The target is a DUF2470 domain-containing protein from Actinomycetes, possibly one domain of a longer chain. Its site is a mostly helical surface where nonpolar side chains lie among histidines and charged residues, many of them arginines.

Target sequence: MFHPPMVRGALSKDSNLPVEGGLDRAPGPRHTIVAMENFSREIVDAVLRHMNTDHRDDNVVIVRANGAPDASDAEMTAFDTAGGVWRVAGGEELRIPWTVPVTERADIRRAVVLLYRASCAVLGVEPRTEQG

Starting binder sequence: SFDALEEYKKFYSKLPTEELKKEFKRKFEEVLEKYGGSEELLKKEYKKLALDMIVKVEFYKEYNQ

Predicted structure:
């Protein structure tokens, strides 16, 4: 659950949560509603919000290292298993491939962080540590 | 039935840092202030906040490795 987690779906791995009606869990035939570990729209939107608010400077580092060296601002607009898409302010969108394999949702946050760190190395800057 | 305060208390206790707890409390108070008059909107907006906090915790853990 995520209810959060109690509600629904769940924190992902051990921490789970499919969101369909929480974990009362059987809104329909049990076998046909087995939760799929796909990129739900809600999860995609939450990751994009996080990158575009709390890690907005990381977006700039990423695009500067990967095709827009003069970017002053950028916004992450999409991602899939192959990579992410960023829109550079005043410029075009860049599709930047992940540097590690991504096959499921939990791989995305690692892929983003590793791309950011690789981008820092390209630019010669120190990666931030998140202190939350 | 959905109980936003009970769900908030449970998740608050699981957050890994005081800074994340403070942020979650502030944002939950805002959600209550704006949406507490509608159970439907409160549930929707709480779920969105909770998911945002889950993502923050997951990224926090990745950045600190």
């Amino acid at each position: 659950m995520f209810h959060p987690p109690m509600v629904r779906g769940a924190l992902s791995k051990d921490s789970n949560l499919p969101v369909e009606g929480g974990l009362d869990r059987a809104p329909g035939p049990r076998h046909t509603i087995v939760a799929m570990e796909n990129f739900s729209r809600e999860i995609v939107d939450a990751v994009l919000r996080h990158m575009n608010t709390d890690h907005r400077d990381d977006n700039v580092v990423i695009v500067r290292a990967n095709g827009a060296p003069d970017a002053s601002d950028a916004e992450m607009t999409a991602f899939d298993t192959a990579g992410g898409v960023w829109r550079v302010a005043g410029g075009e969108e860049l599709r930047i491939p992940w540097t590690v394999p991504v096959t499921e949702r939990a791989d995305i946050r690692r892929a983003v962080v590793l791309l950011y760190r690789a981008s820092c190395a390209v630019l010669g800057v120190e990666p931030r540590t998140e202190q939350g | 039935s959905f109980d936003a305060l009970e769900e908030y208390k449970k998740f608050y206790s699981k957050l890994p840092t005081e800074e994340l707890k403070k942020e979650f409390k502030r944002k939950f108070e805002e959600v209550l202030e704006k949406y507490g008059g509608s159970e439907e909107l409160l549930k929707k907006e709480y779920k969105k906040l909770a998911l945002d906090m889950i993502v923050k915790v997951e990224f926090y853990k990745e950045y600190n490795q």

The binder is a 65-residue minibinder that meets this site mainly through its third helix. Every structure and every change in binding here comes from computation, not measurement.

## Design 1: Lys48 and Ala50

If the binder takes arginine in place of Lys48 and lysine in place of Ala50, is the complex more or less stable? Prediction: about equally stable.

Like the lysine before it, the new arginine rests against the target's Arg49, so positive charge still faces positive charge. Position 50, also in the third helix, makes no steady contact either way. The starting design remains the running best.

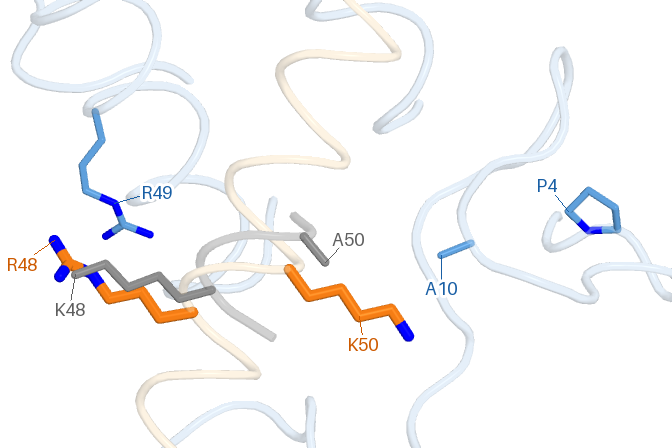
Arginine in place of Lys48 and lysine in place of Ala50, with old side chains gray, new ones orange and the target's Pro4, Ala10 and Arg49 blue. Throughout, dashed lines are the polar contacts of just the one model drawn; some don't hold up in repeat predictions, and the text doesn't count them.

## Design 2: Tyr60

True or false: with glutamate in place of Tyr60, the binder no longer binds as well as the running best. Prediction: false; it binds better.

Both side chains lean on Glu130 in a target loop, and the glutamate brings a like charge beside it. That should be unfavorable, so the contacts do not explain the gain. Glu60 is carried forward.

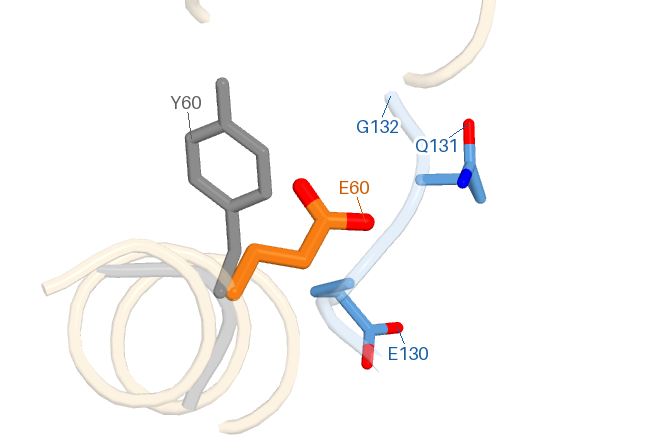
Glutamate in place of Tyr60, with the target's Glu130, Gln131 and Gly132.

## Design 3: Lys61

Is glutamate in place of Lys61 worth keeping for binding purposes? Prediction: yes, binding improves.

Neither residue touches the target steadily, but the pose shifts and the binder's neighboring Glu62 gains a salt bridge with the target's Arg109. A more negative third helix may suit this arginine-rich patch. Glu61 joins Glu60 in the running best.

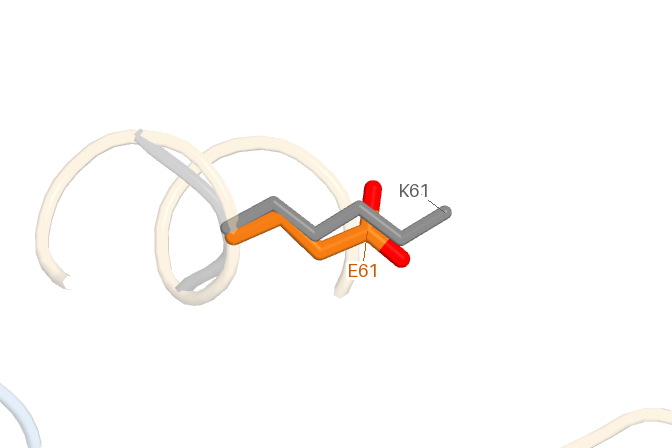
Glutamate in place of Lys61, with no target residue near enough to show.

## Design 4: Leu51

True or false: phenylalanine in place of Leu51 strengthens binding. Prediction: false; binding gets weaker.

The leucine, in the third helix, nestles against the target's Glu42, Ile43 and Ala46. Phenylalanine keeps Glu42 and Ile43 but loses Ala46, suggesting that a broad, rigid ring fits less snugly than a branched chain. Leu51 stays.

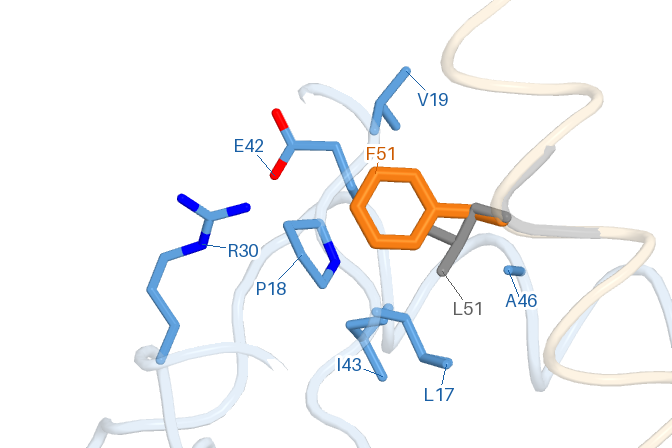
Phenylalanine in place of Leu51, with target residues including Glu42, Ile43 and Ala46.

## Design 5: Glu62 and Asn64

With aspartate in place of Glu62 and histidine in place of Asn64, is the effect on affinity positive, negative or null? Prediction: strongly negative.

Glu62 lies against the target's Arg109, Arg110 and Val113 and forms salt bridges with both arginines. The shorter aspartate retains only the bridge to Arg109. Position 64 just grazes the target's Thr129 and Glu130 in either form, while the shifted pose brings the binder's Glu23 near the target's like-charged Asp54. Lost reach at 62 is a plausible cause, though the mutations are not separated. Both are dropped.

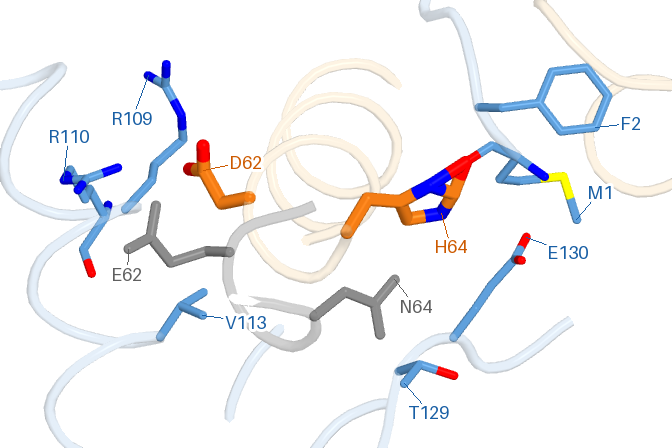
Aspartate in place of Glu62 and histidine in place of Asn64, with target residues including Arg109, Arg110, Val113 and Glu130.

## Design 6: Lys9

Would you keep or drop glutamate in place of Lys9? Prediction: either way; binding hardly shifts.

This first-helix position has no lasting contact with the target, whichever charge it carries. Adding negative charge is apparently not enough in itself, and the running best stands.

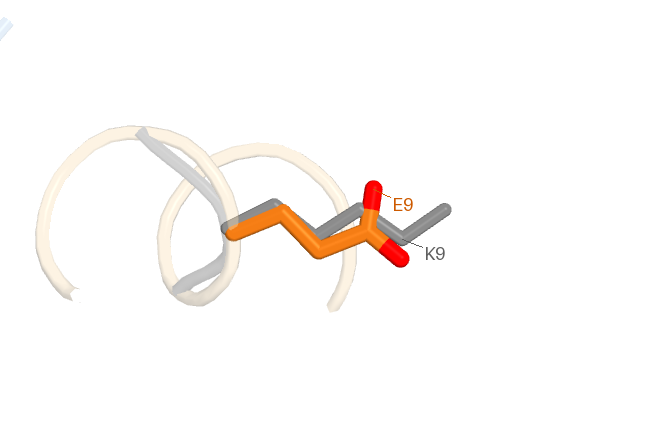
Glutamate in place of Lys9, with no target residue close enough to draw.

## Design 7: Glu6 and Asp52

With alanine in place of Glu6 and glutamine in place of Asp52, does the complex become more or less stable? Prediction: less stable.

Asp52, in the third helix, forms a salt bridge with the target's Arg49. Glutamine touches and hydrogen-bonds to that arginine but cannot balance its charge. The binder's Lys48 leaves Arg49, its Lys27 approaches instead, and its Ile54 picks up the target's Phe2. Position 6 has no steady contact in either form, making the lost bridge the likelier cause. Neither mutation is kept.

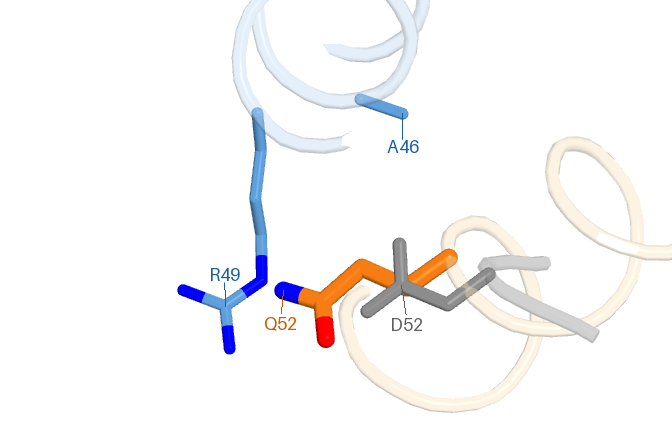
Glutamine in place of Asp52, with the target's Ala46 and Arg49.

## Design 8: Tyr8

True or false: aspartate in place of Tyr8 leaves the binder binding less well than the running best. Prediction: true, it binds less well.

Neither residue engages the target steadily, so the contacts offer no explanation. Aspartate is a poor helix former, and removing the ring might loosen the binder's own packing. Tyr8 stays.

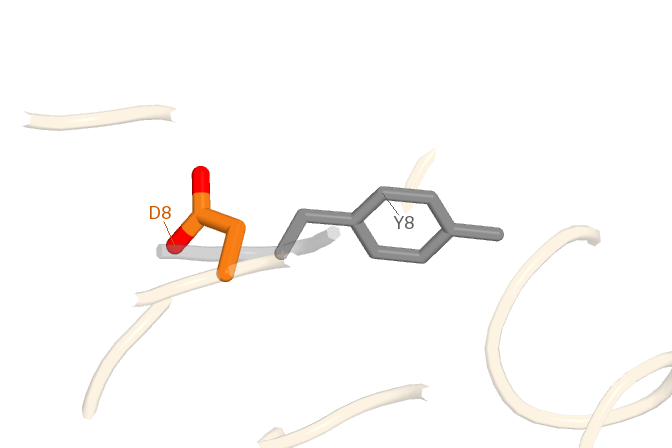
Aspartate in place of Tyr8, with no target residue in drawing range.

## Design 9: Tyr12

If isoleucine is adopted in place of Tyr12, is it worth keeping? Prediction: not especially; binding barely changes.

Ring and branched chain alike sit in the first helix without a firm hold on the target, so there seems little to gain or lose. The running best keeps its tyrosine.

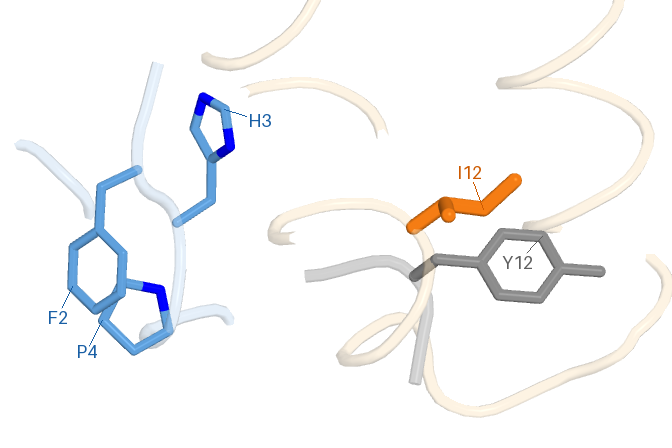
Isoleucine in place of Tyr12, with the target's Phe2, His3 and Pro4.

## Design 10: Glu7

True or false: isoleucine in place of Glu7 tightens binding. Prediction: false; binding weakens.

No steady target contact is made or broken at this first-helix position. The pose shifts, but the contacts leave the decline unexplained. Glu7 is retained.

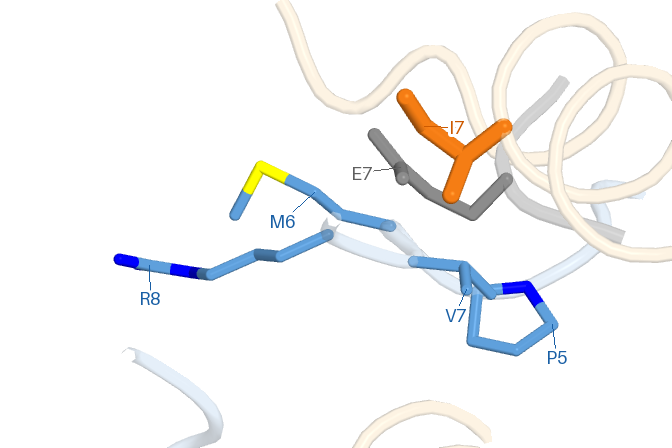
Isoleucine in place of Glu7, with the target's Pro5, Met6, Val7 and Arg8.

## Design 11: Ile54 and Val57

Do threonine in place of Ile54 and alanine in place of Val57 have a positive, negative or null effect on affinity? Prediction: positive.

The binder's Ile54 touches the target's Leu11 in the starting design but has no steady partner in the running best. Threonine just brushes the target's Arg105, and position 57 has no regular contact before or after. Smaller side chains may let the third helix settle differently, but neither mutation can be credited alone. Both are carried forward.

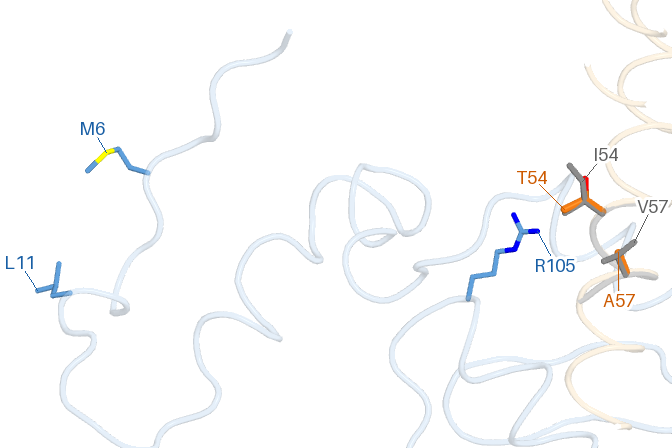
Threonine in place of Ile54 and alanine in place of Val57, with the target's Met6, Leu11 and Arg105.

## Design 12: Lys56 and Glu62

Would you keep or drop a design with leucine in place of Lys56 and isoleucine in place of Glu62? Prediction: drop it; binding suffers badly.

Lys56 lies along the target's His50 and pairs with its Asp54, while Glu62 pairs with its Arg109 and Arg110. Nonpolar replacements cannot form those salt bridges, which may explain the loss. No reliable pose emerges, however, so the new contacts are unknown, as is each mutation's share. The running best is unchanged.

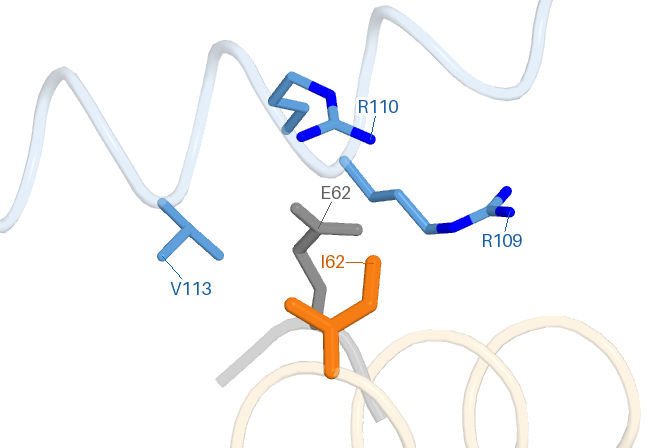
Isoleucine in place of Glu62, overlaid on the running best's pose, with the target's Arg109, Arg110 and Val113.

## Design 13: Glu62 and Tyr63

If asparagine goes in place of Glu62 and tryptophan in place of Tyr63, is the complex more or less stable? Prediction: much less stable.

Neutral asparagine only skims the arginines that Glu62 pairs with. Tyr63 hydrogen-bonds to the target's His55 and Asp58 and packs against its Val113, Tyr116 and Glu130. Tryptophan keeps that packing, extends to the target's Val112 and bonds to the backbone of its Arg128, but loses the bonds to His55 and Asp58. Broader contact seems not to make up for the polar partners lost at both positions. Neither mutation is adopted.

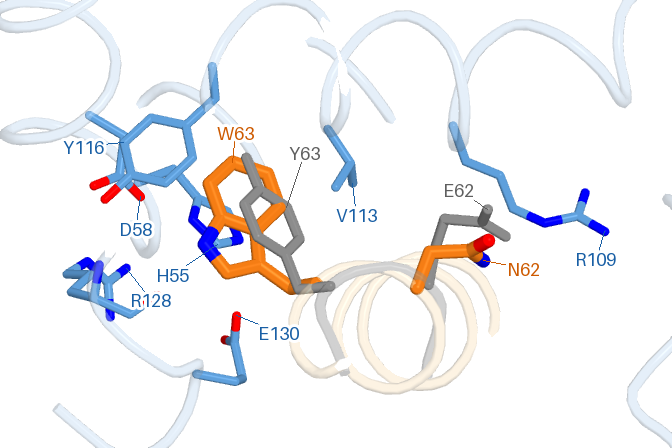
Asparagine in place of Glu62 and tryptophan in place of Tyr63, with target residues including His55, Asp58, Arg109 and Tyr116.

## Design 14: Leu20

True or false: with isoleucine in place of Leu20, binding falls short of the running best. Prediction: false; it binds about as well.

These similar side chains sit in the second helix, clear of the target. The binder's Glu60 stops packing against the target's Glu130, at no evident cost. Leu20 remains.

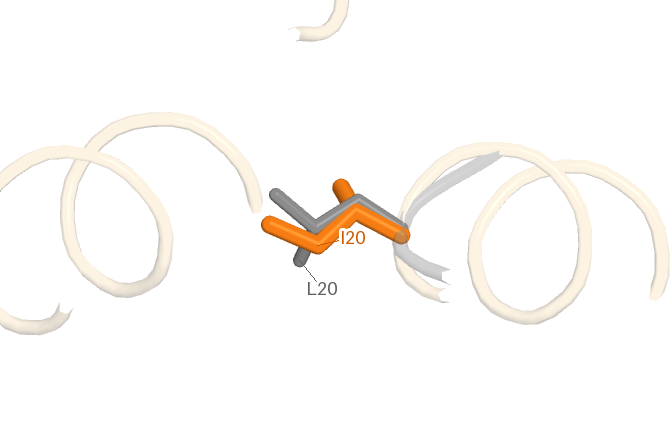
Isoleucine in place of Leu20, with no target residue nearby to show.

## Design 15: Glu60 and Glu62

Are lysine in place of Glu60 and aspartate in place of Glu62 worth adopting? Prediction: no, binding declines sharply.

Lysine removes the like-charge pairing with the target's Glu130 and still touches it, but forms no salt bridge. Aspartate holds the target's Arg109 and Val113 and gains a backbone hydrogen bond with its Arg117, yet again loses Arg110. That recurring loss points toward position 62 without isolating it. Both glutamates stay.

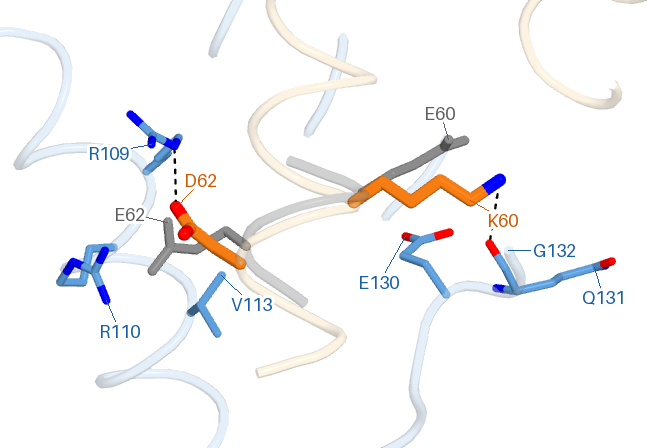
Lysine in place of Glu60 and aspartate in place of Glu62, with target residues including Arg109, Arg110, Val113 and Glu130.

## Design 16: Phe11

True or false: leucine in place of Phe11 strengthens binding. Prediction: false; binding is essentially unchanged.

One nonpolar residue replaces another in the first helix, and neither settles against the target. The running best keeps Phe11.

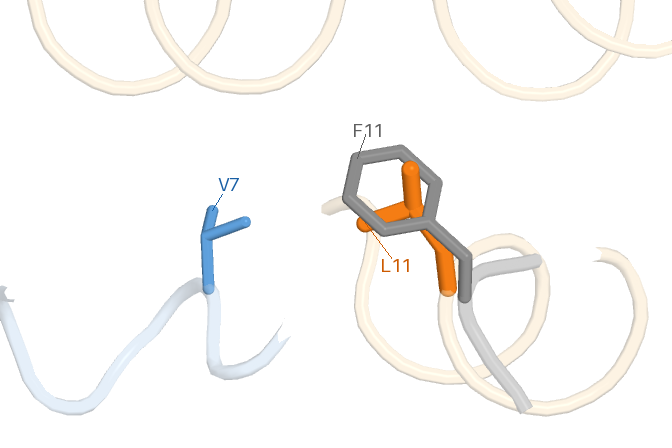
Leucine in place of Phe11, with the target's Val7.

## Design 17: Asp52

Is the effect of histidine in place of Asp52 on affinity positive, negative or null? Prediction: strongly negative.

Histidine touches the target's Arg49, but the salt bridge is gone. As with glutamine, the binder's Lys48 moves off and its Lys27 brings positive charge near that arginine. This mutation comes alone, strengthening the inference that the position needs a negative charge. Asp52 stays.

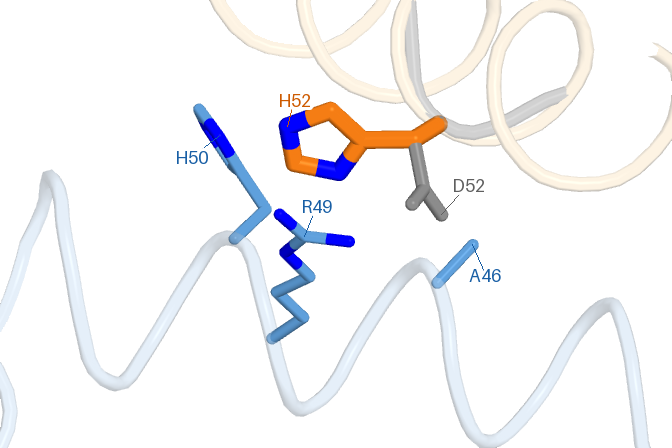
Histidine in place of Asp52, with the target's Ala46, Arg49 and His50.

## What the target wants

The best design overall is design 11, with Thr54, Ala57, Glu60 and Glu61. It is predicted to bind far better than the start, with a confidently modelled interface.

Final binder sequence: SFDALEEYKKFYSKLPTEELKKEFKRKFEEVLEKYGGSEELLKKEYKKLALDMTVKAEFEEEYNQ

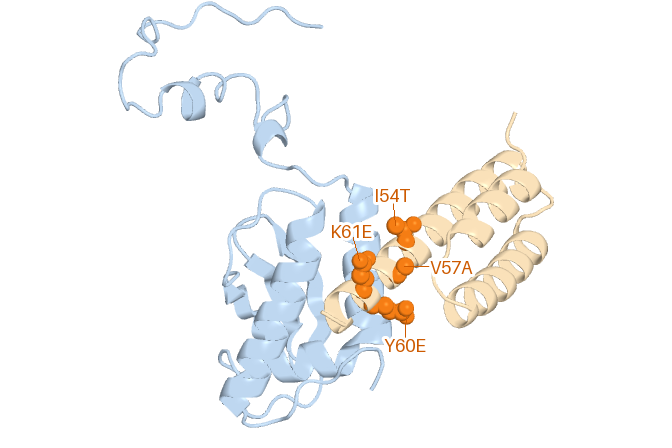
The final complex, with the target pale blue, the binder pale orange and side chains that differ from the start as orange spheres.

The predictions favor a third helix that offers acids to the target's arginines. The clearest case is Asp52, facing Arg49. Glu62 reaches both Arg109 and Arg110, and every design replacing it fares far worse, though always with a second mutation. Glu58, never varied, pairs with Arg105 and Arg109. The binder's Lys56 supplies the opposite charge for the target's Asp54.

Between these pairs lies nonpolar packing. Leucine is favored over phenylalanine at 51, and the binder's untested Val55 and Phe59 cover the surface around the target's Val47 and His50. Tyr63 combines a ring with hydrogen bonds to the target's His55 and Asp58.

At the margins, the predictions favor glutamates at 60 and 61 and the smaller pair Thr54 and Ala57, while no mutation tried in the first two helices helps. They argue against neutralizing Asp52, shortening or neutralizing Glu62, putting a ring at 51, and assuming that residues without target contacts, such as Glu7 and Tyr8, are free to change.